Designing a nanobody against an EthD family reductase

The target, an EthD family reductase from Mycobacteriales: MARALLLVESKPASPDLAEEYHRWHEQTHLPEMLDVEGFASARRWKAVDGDSFLTLYEIDTDVETARANLKAALASGRMSRPSAVHTEPPPAMRYFTPAS

The starting nanobody: EVQLVESGGGLVQAGGSLRLSCAASGFTFTKKDMDWYRQAPGKQRVVVASIDTDGIPSYSNSVKGRFTISRDNAKNTVYLQMNSLKPEDTAVYYCAATTMRFMILKIDYWGQGTQVTVSS

Co-folded model of the target and the binder:
Amino acid sequence: MARALLLVESKPASPDLAEEYHRWHEQTHLPEMLDVEGFASARRWKAVDGDSFLTLYEIDTDVETARANLKAALASGRMSRPSAVHTEPPPAMRYFTPAS
Amino acid sequence: EVQLVESGGGLVQAGGSLRLSCAASGFTFTKKDMDWYRQAPGKQRVVVASIDTDGIPSYSNSVKGRFTISRDNAKNTVYLQMNSLKPEDTAVYYCAATTMRFMILKIDYWGQGTQVTVSS
């Protein structure tokens, strides 16, 4: 099953940009992330309170490998730039492994 | 003036080792992630090892277990220890200083490169 998770919490740059924010995630970003070796699945969640969203990625490699693969994808220019994402503060990205 | 100067490349037999160094000047070294890229003839330049500002390394699958990246913030220098070298490791190796924002990698500076040739 999953060997690790990446949780990315972010929100639209403004309410007026929410549709573009979701479109970028669904049509561009999630497909590109899932093409990175080690990122096996993605699911998006909405905060019950507030205006933030969480993308949960399941990772089927160790964290070091997933990080390296993502950096390689960014370095090669294969990843589109973020669109309509709030940047100050930047989205929170946190890796998790099984607690056991 | 920013400079990244690689050294330590050369000709080595398969199974051998080399240690690359990259001396940095002209920027705040401790605020940059440092990478090693390589470019084989006719291929695109690809990242093989990275070390972040906290000293946490990462490696491509092709070099993991054989290469070790490290940094010495007191000397503004990053190193690549290359062990168990194979002919397919033959390439020009480039040092790079980079900055990452959410999903945007900026390669701020490149070195001139150092040739590594691994003979069979």

The site includes a largely helical stretch of the target from E64 to A75, loop residues such as P82, E88 and P90, and a mostly nonpolar patch of V8, H29, M33 and M93. Numbering is sequential along each chain, and residues belong to the binder unless marked as the target's. All structures and changes in binding here are computed predictions, not measurements. Each mutant is built on the working design, the best so far.

1. Q: T98 grazes target K71, while M103 rests against target H29, P82 and M93. What follows from T to Q at position 98 with M to I at position 103, both in CDR3? A: The calculation strongly disfavors the pair. No reliable binding geometry emerges, so neither mutation can be singled out.

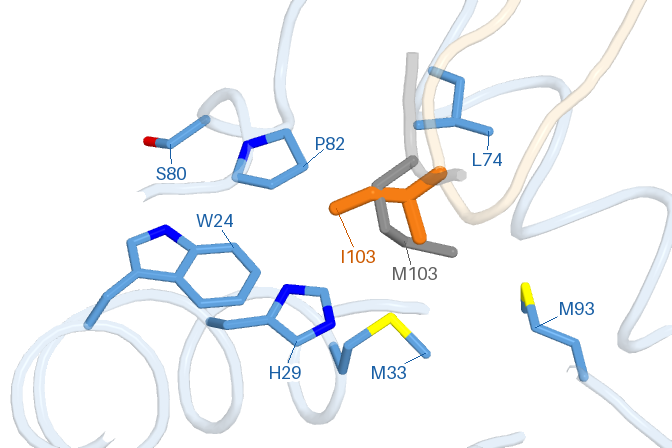
M to I at position 103, old side chain gray and new orange, with target residues including H29, P82 and M93 in blue. Throughout, dashed lines are the polar contacts of just the one model drawn; the text goes by what most predictions agree on, which may be fewer bonds.

2. Q: What about M to L at position 103 alone, starting from those same contacts? A: It is disfavored. Leucine keeps target M93 but trades target H29 and P82 for L70 and L74, perhaps because its branched chain lacks methionine's reach in this setting.

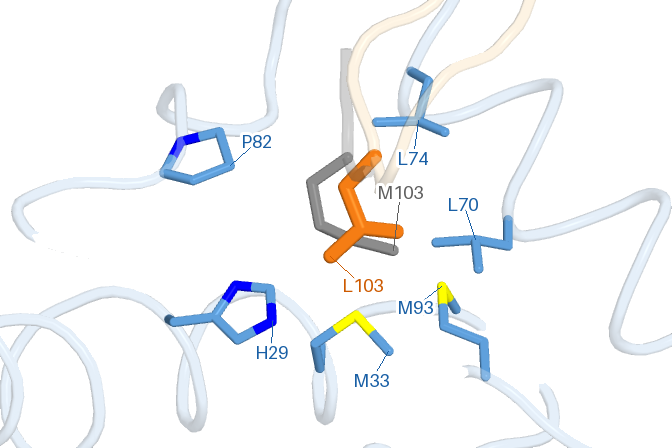
M to L at position 103, with target H29, L70, L74, P82 and M93.

3. Q: D52 in CDR2 has no stable partner. Suppose D to Y at position 52 accompanies M to L at position 103? A: The calculation is indifferent, and the starting design stays. Leucine sits as before, while tyrosine brushes target R67 and K71, apparently offsetting leucine's cost.

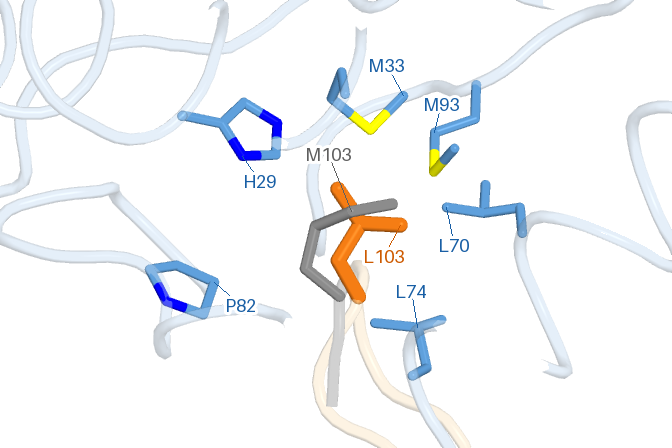
M to L at position 103, among target H29, M33, L70, L74 and M93.

4. Q: In CDR2, S50 lies against target K71 and P57 skims target E64. How do S to Y at position 50 and P to L at position 57 fare? A: About level, so neither is kept. Y50, D52 and S58 gain polar contacts with target R67, but K64 loses its hydrogen bond to target T65. Gains and losses may cancel.

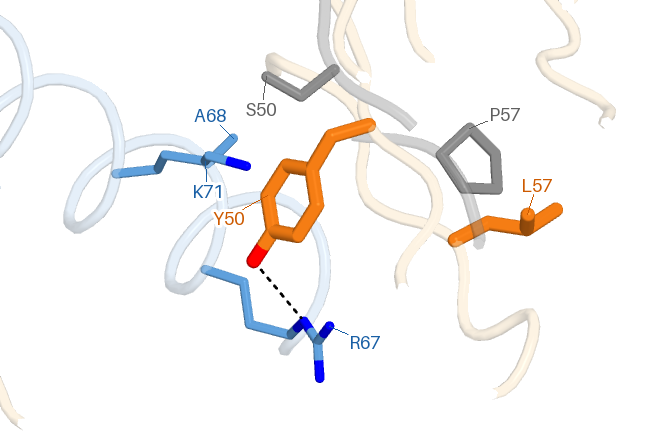
S to Y at position 50 and P to L at position 57, with target R67, A68 and K71.

5. Q: L105 in CDR3 nestles against target K71, L74 and A75. What does L to D at position 105 do? A: It is heavily disfavored, and the nanobody cannot be placed with confidence. Burying a charge against this helix probably costs more than the nearby lysine can repay.

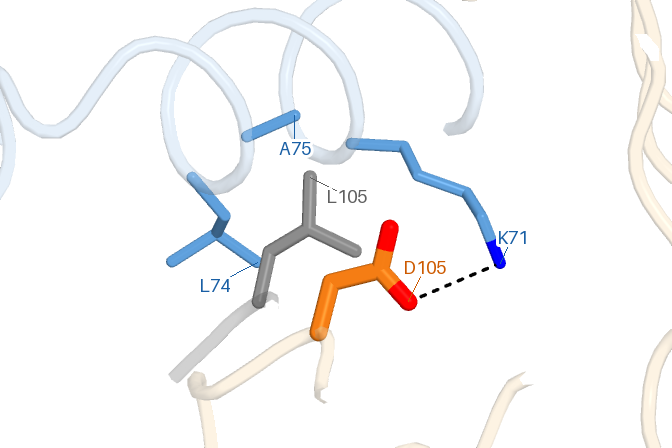
L to D at position 105, beside target K71, L74 and A75.

6. Q: D33 in CDR1 and R101 in CDR3 only graze target K71 and T87, respectively. What of D to Q at position 33 with R to Y at position 101? A: The mutant is strongly disfavored and yields no dependable complex. Such faint original contacts do not explain why.

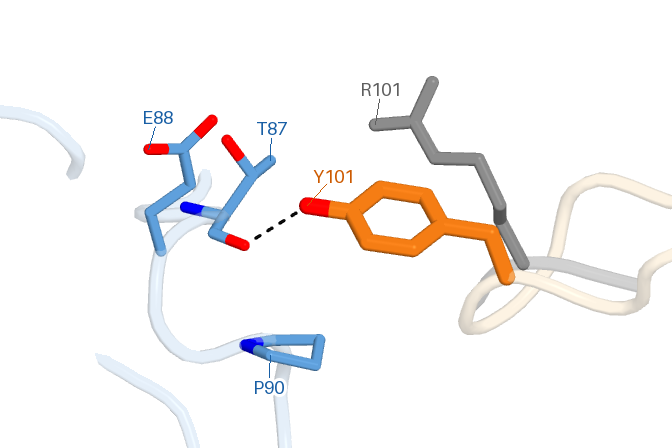
R to Y at position 101, near target T87, E88 and P90.

7. Q: F102 in CDR3 contacts target V8, W24, P82, V85, P91 and M93. What happens with F to V at position 102? A: The calculation disfavors it sharply, finding no convincing placement. Valine probably cannot replace the ring's broad packing.

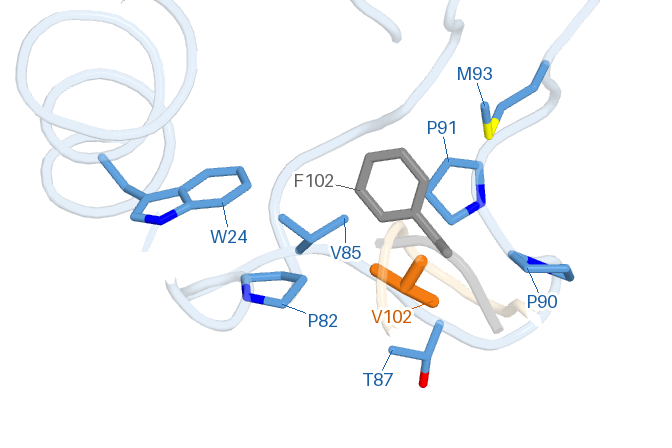
F to V at position 102, with target W24, P82, V85, P91 and M93.

8. Q: And F to I at position 102, together with Y to L at position 59, where the CDR2 tyrosine leans on target E64? A: This is disfavored by a wide margin. I102 reaches only target P82, T87 and P91, and L59 scarcely meets the helix. Either loss of packing could contribute.

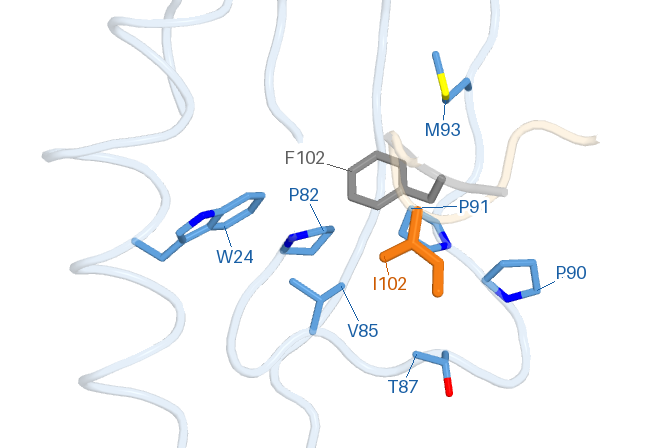
F to I at position 102, with target W24, P82, T87 and P91.

9. Q: Take the unpartnered D52 and the extensively packed F102 again. What about D to Y at position 52 with F to G at position 102? A: The calculation favors this mutant, which becomes the working design. Y52 lies against target R67, and R101 against target P90. Glycine makes little contact, but M103 leaves target H29 and P82 for V8 and M33. Glycine may let the loop resettle, though its contribution is not isolated.

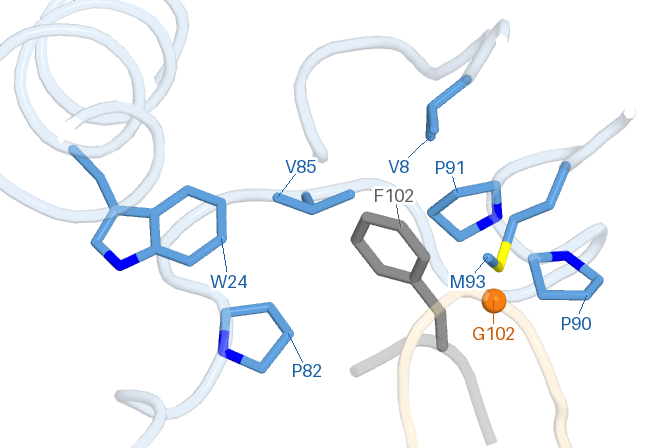
F to G at position 102, with target V8, W24, P90, P91 and M93.

10. Q: S50 now hydrogen-bonds to target K71, and G102 skims target P90, P91 and M93. What comes of S to D at position 50 with G to L at position 102? A: They are strongly disfavored, leaving no trustworthy arrangement. Leucine might crowd the resettled loop, or aspartate might be awkwardly buried.

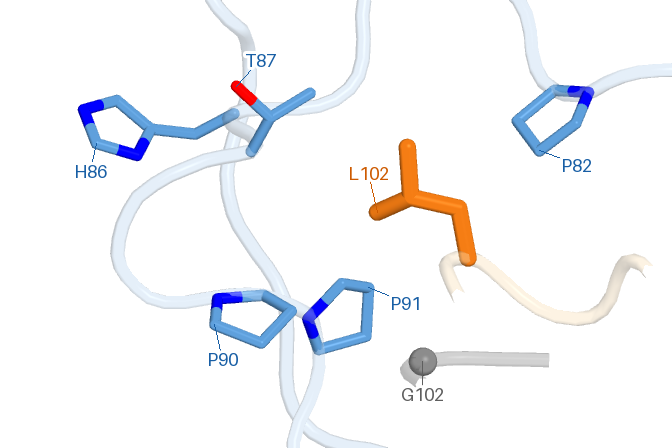
G to L at position 102, near target P82, T87, P90 and P91.

11. Q: Y52 rests on target R67, while I56 in CDR2 brushes target E64 and R67. How do Y to E at position 52 and I to D at position 56 compare? A: The pair is disfavored. E52 forms a salt bridge with target R67, but M103 loses target V8. Charge pairing may be a poor substitute for the ring's packing.

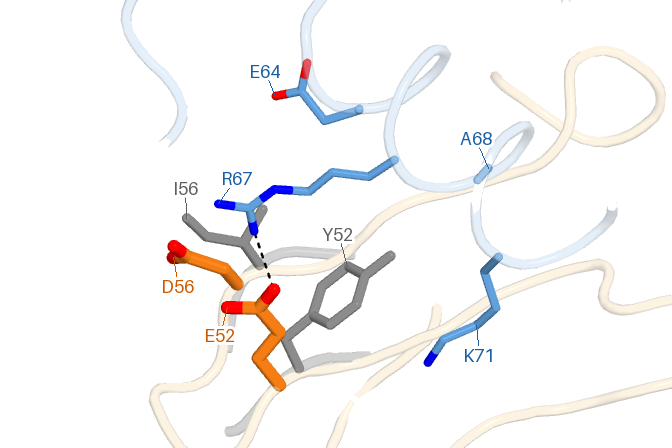
Y to E at position 52 and I to D at position 56, with target E64 and R67.

12. Q: What if the only mutation is Y to Q at position 52, facing that same arginine? A: The calculation disfavors it. Glutamine hydrogen-bonds to target R67, and T98 to target K71, while M103 again loses target V8. This suggests an aromatic face suits the arginine better than a polar tip.

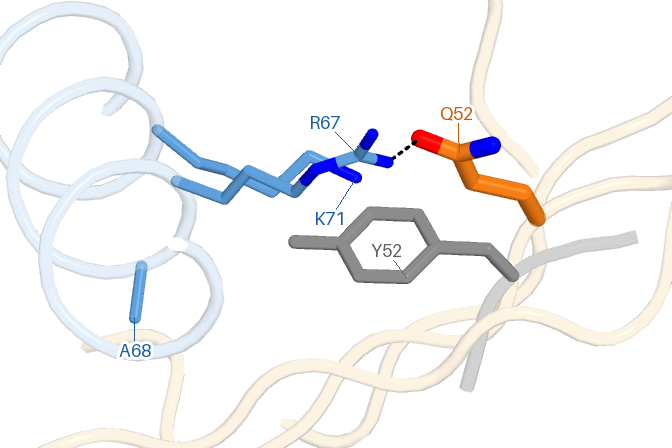
Y to Q at position 52, beside target R67, A68 and K71.

13. Q: R101 forms a salt bridge with target E88 and touches target P90. What about R to T at position 101, with Y to D at position 52 beside target R67? A: This mutant is disfavored. D52 and D33 gain salt bridges to target R67 and K71, respectively, but T101 keeps only the proline contact. The missing ring, the lost arginine bridge or both may be responsible.

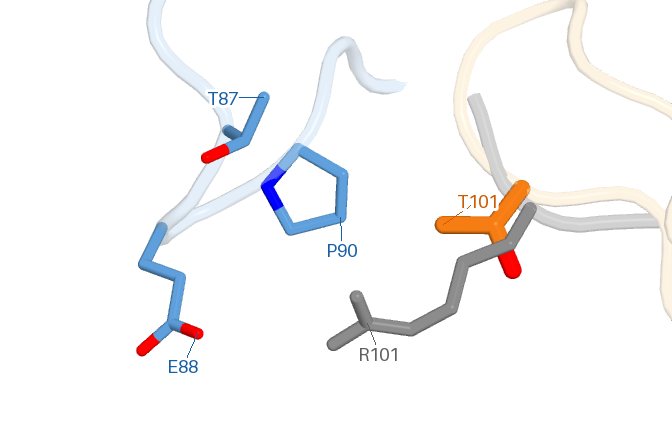
R to T at position 101, near target T87, E88 and P90.

14. Q: I56 lightly touches target E64 and R67. What does I to N at position 56 bring? A: It is favored and joins the working design. Asparagine only grazes target R67, but D54 now forms a salt bridge with that arginine, so the benefit may be indirect.

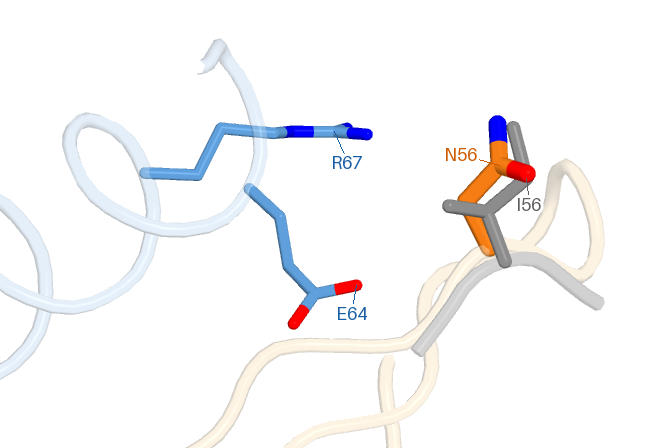
I to N at position 56, with target E64 and R67.

15. Q: In CDR3, M100 meets target L74, and M103 meets target V8, M33, L70 and M93. What of M to L at position 100 plus M to L at position 103? A: The calculation has no real preference, and both methionines stay. The leucines preserve those contacts, with L100 adding target M93, consistent with a similar nonpolar fit.

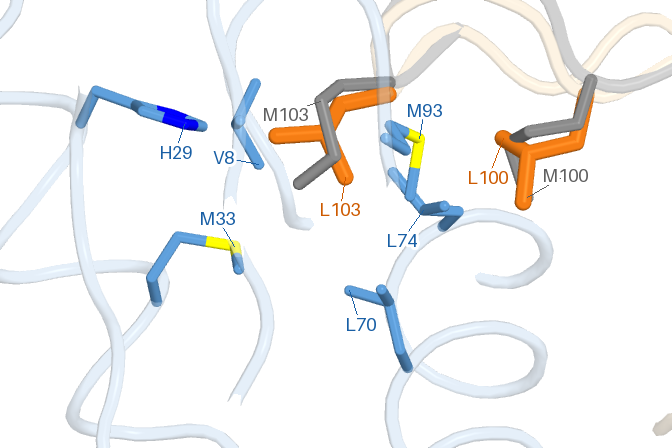
M to L at positions 100 and 103, with target V8, M33, L70, L74 and M93.

16. Q: I104 in CDR3 sits against target P82. Suppose I to V at position 104 accompanies M to L at position 103, on the nonpolar patch? A: The pair is favored and carried forward. L103 keeps methionine's partners and adds target H29, while V104 retains target P82. The smaller neighbor may help leucine settle, but valine is never tested alone.

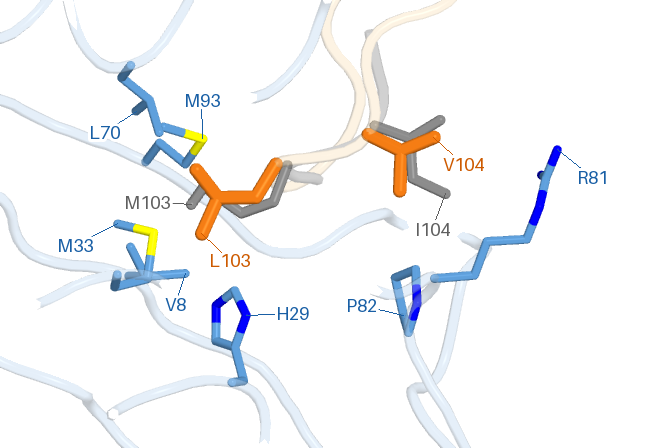
M to L at position 103 and I to V at position 104, with target V8, H29, M33 and P82.

17. Q: M100 still rests on target L74. How does M to L at position 100 fare alone? A: It is neither favored nor disfavored, so methionine remains. Leucine exchanges target L74 for M93, and Y52 loses a contact with target K71, apparently an even trade overall.

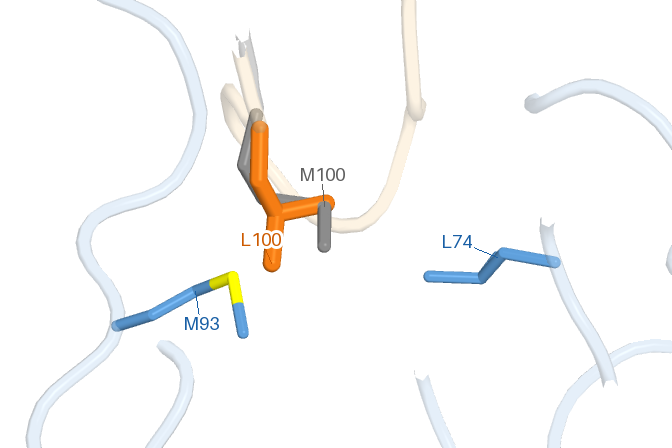
M to L at position 100, with target L74 and M93.

The best design is mutant 16, which carries Y52, N56, G102, L103 and V104 and is strongly favored over the start, with a confidently predicted interface: EVQLVESGGGLVQAGGSLRLSCAASGFTFTKKDMDWYRQAPGKQRVVVASIYTDGNPSYSNSVKGRFTISRDNAKNTVYLQMNSLKPEDTAVYYCAATTMRGLVLKIDYWGQGTQVTVSS

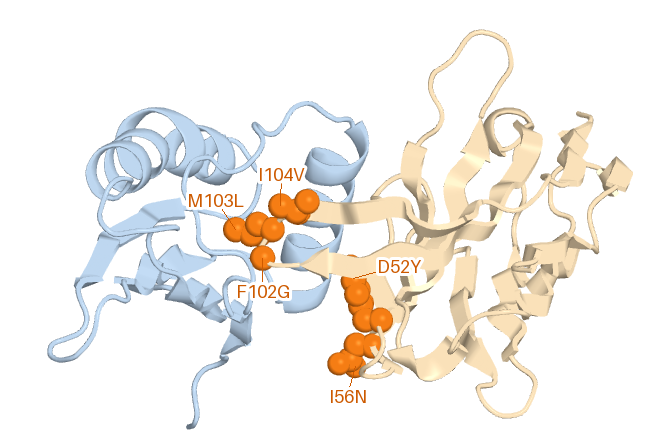
The final complex, with the target pale blue, the binder pale orange and side chains that differ from the start as orange spheres.

What does this target want from a binder? The predictions favor a nonpolar CDR3 surface: L103 on the patch around target V8, M33 and M93, V104 on target P82, and L105 and M100 against the helix at target L74. Leucine serves about equally at position 100. At position 103 it depends on context, being disfavored alone in the starting design but favored with V104 once G102 is present.

Around that core, the predictions favor tyrosine at position 52 against target R67, and asparagine at position 56. Salt bridges join D54 to target R67, D35 to target K71 and R101 to target E88, while framework Y37 and V47 cover the helix.

The calculation argues against aspartate at position 105 and against trading Y52 for a polar or acidic side chain. Every mutant with valine, isoleucine or leucine at position 102 is also strongly disfavored, although only valine is tested alone. An added salt bridge or hydrogen bond does not by itself ensure better predicted binding.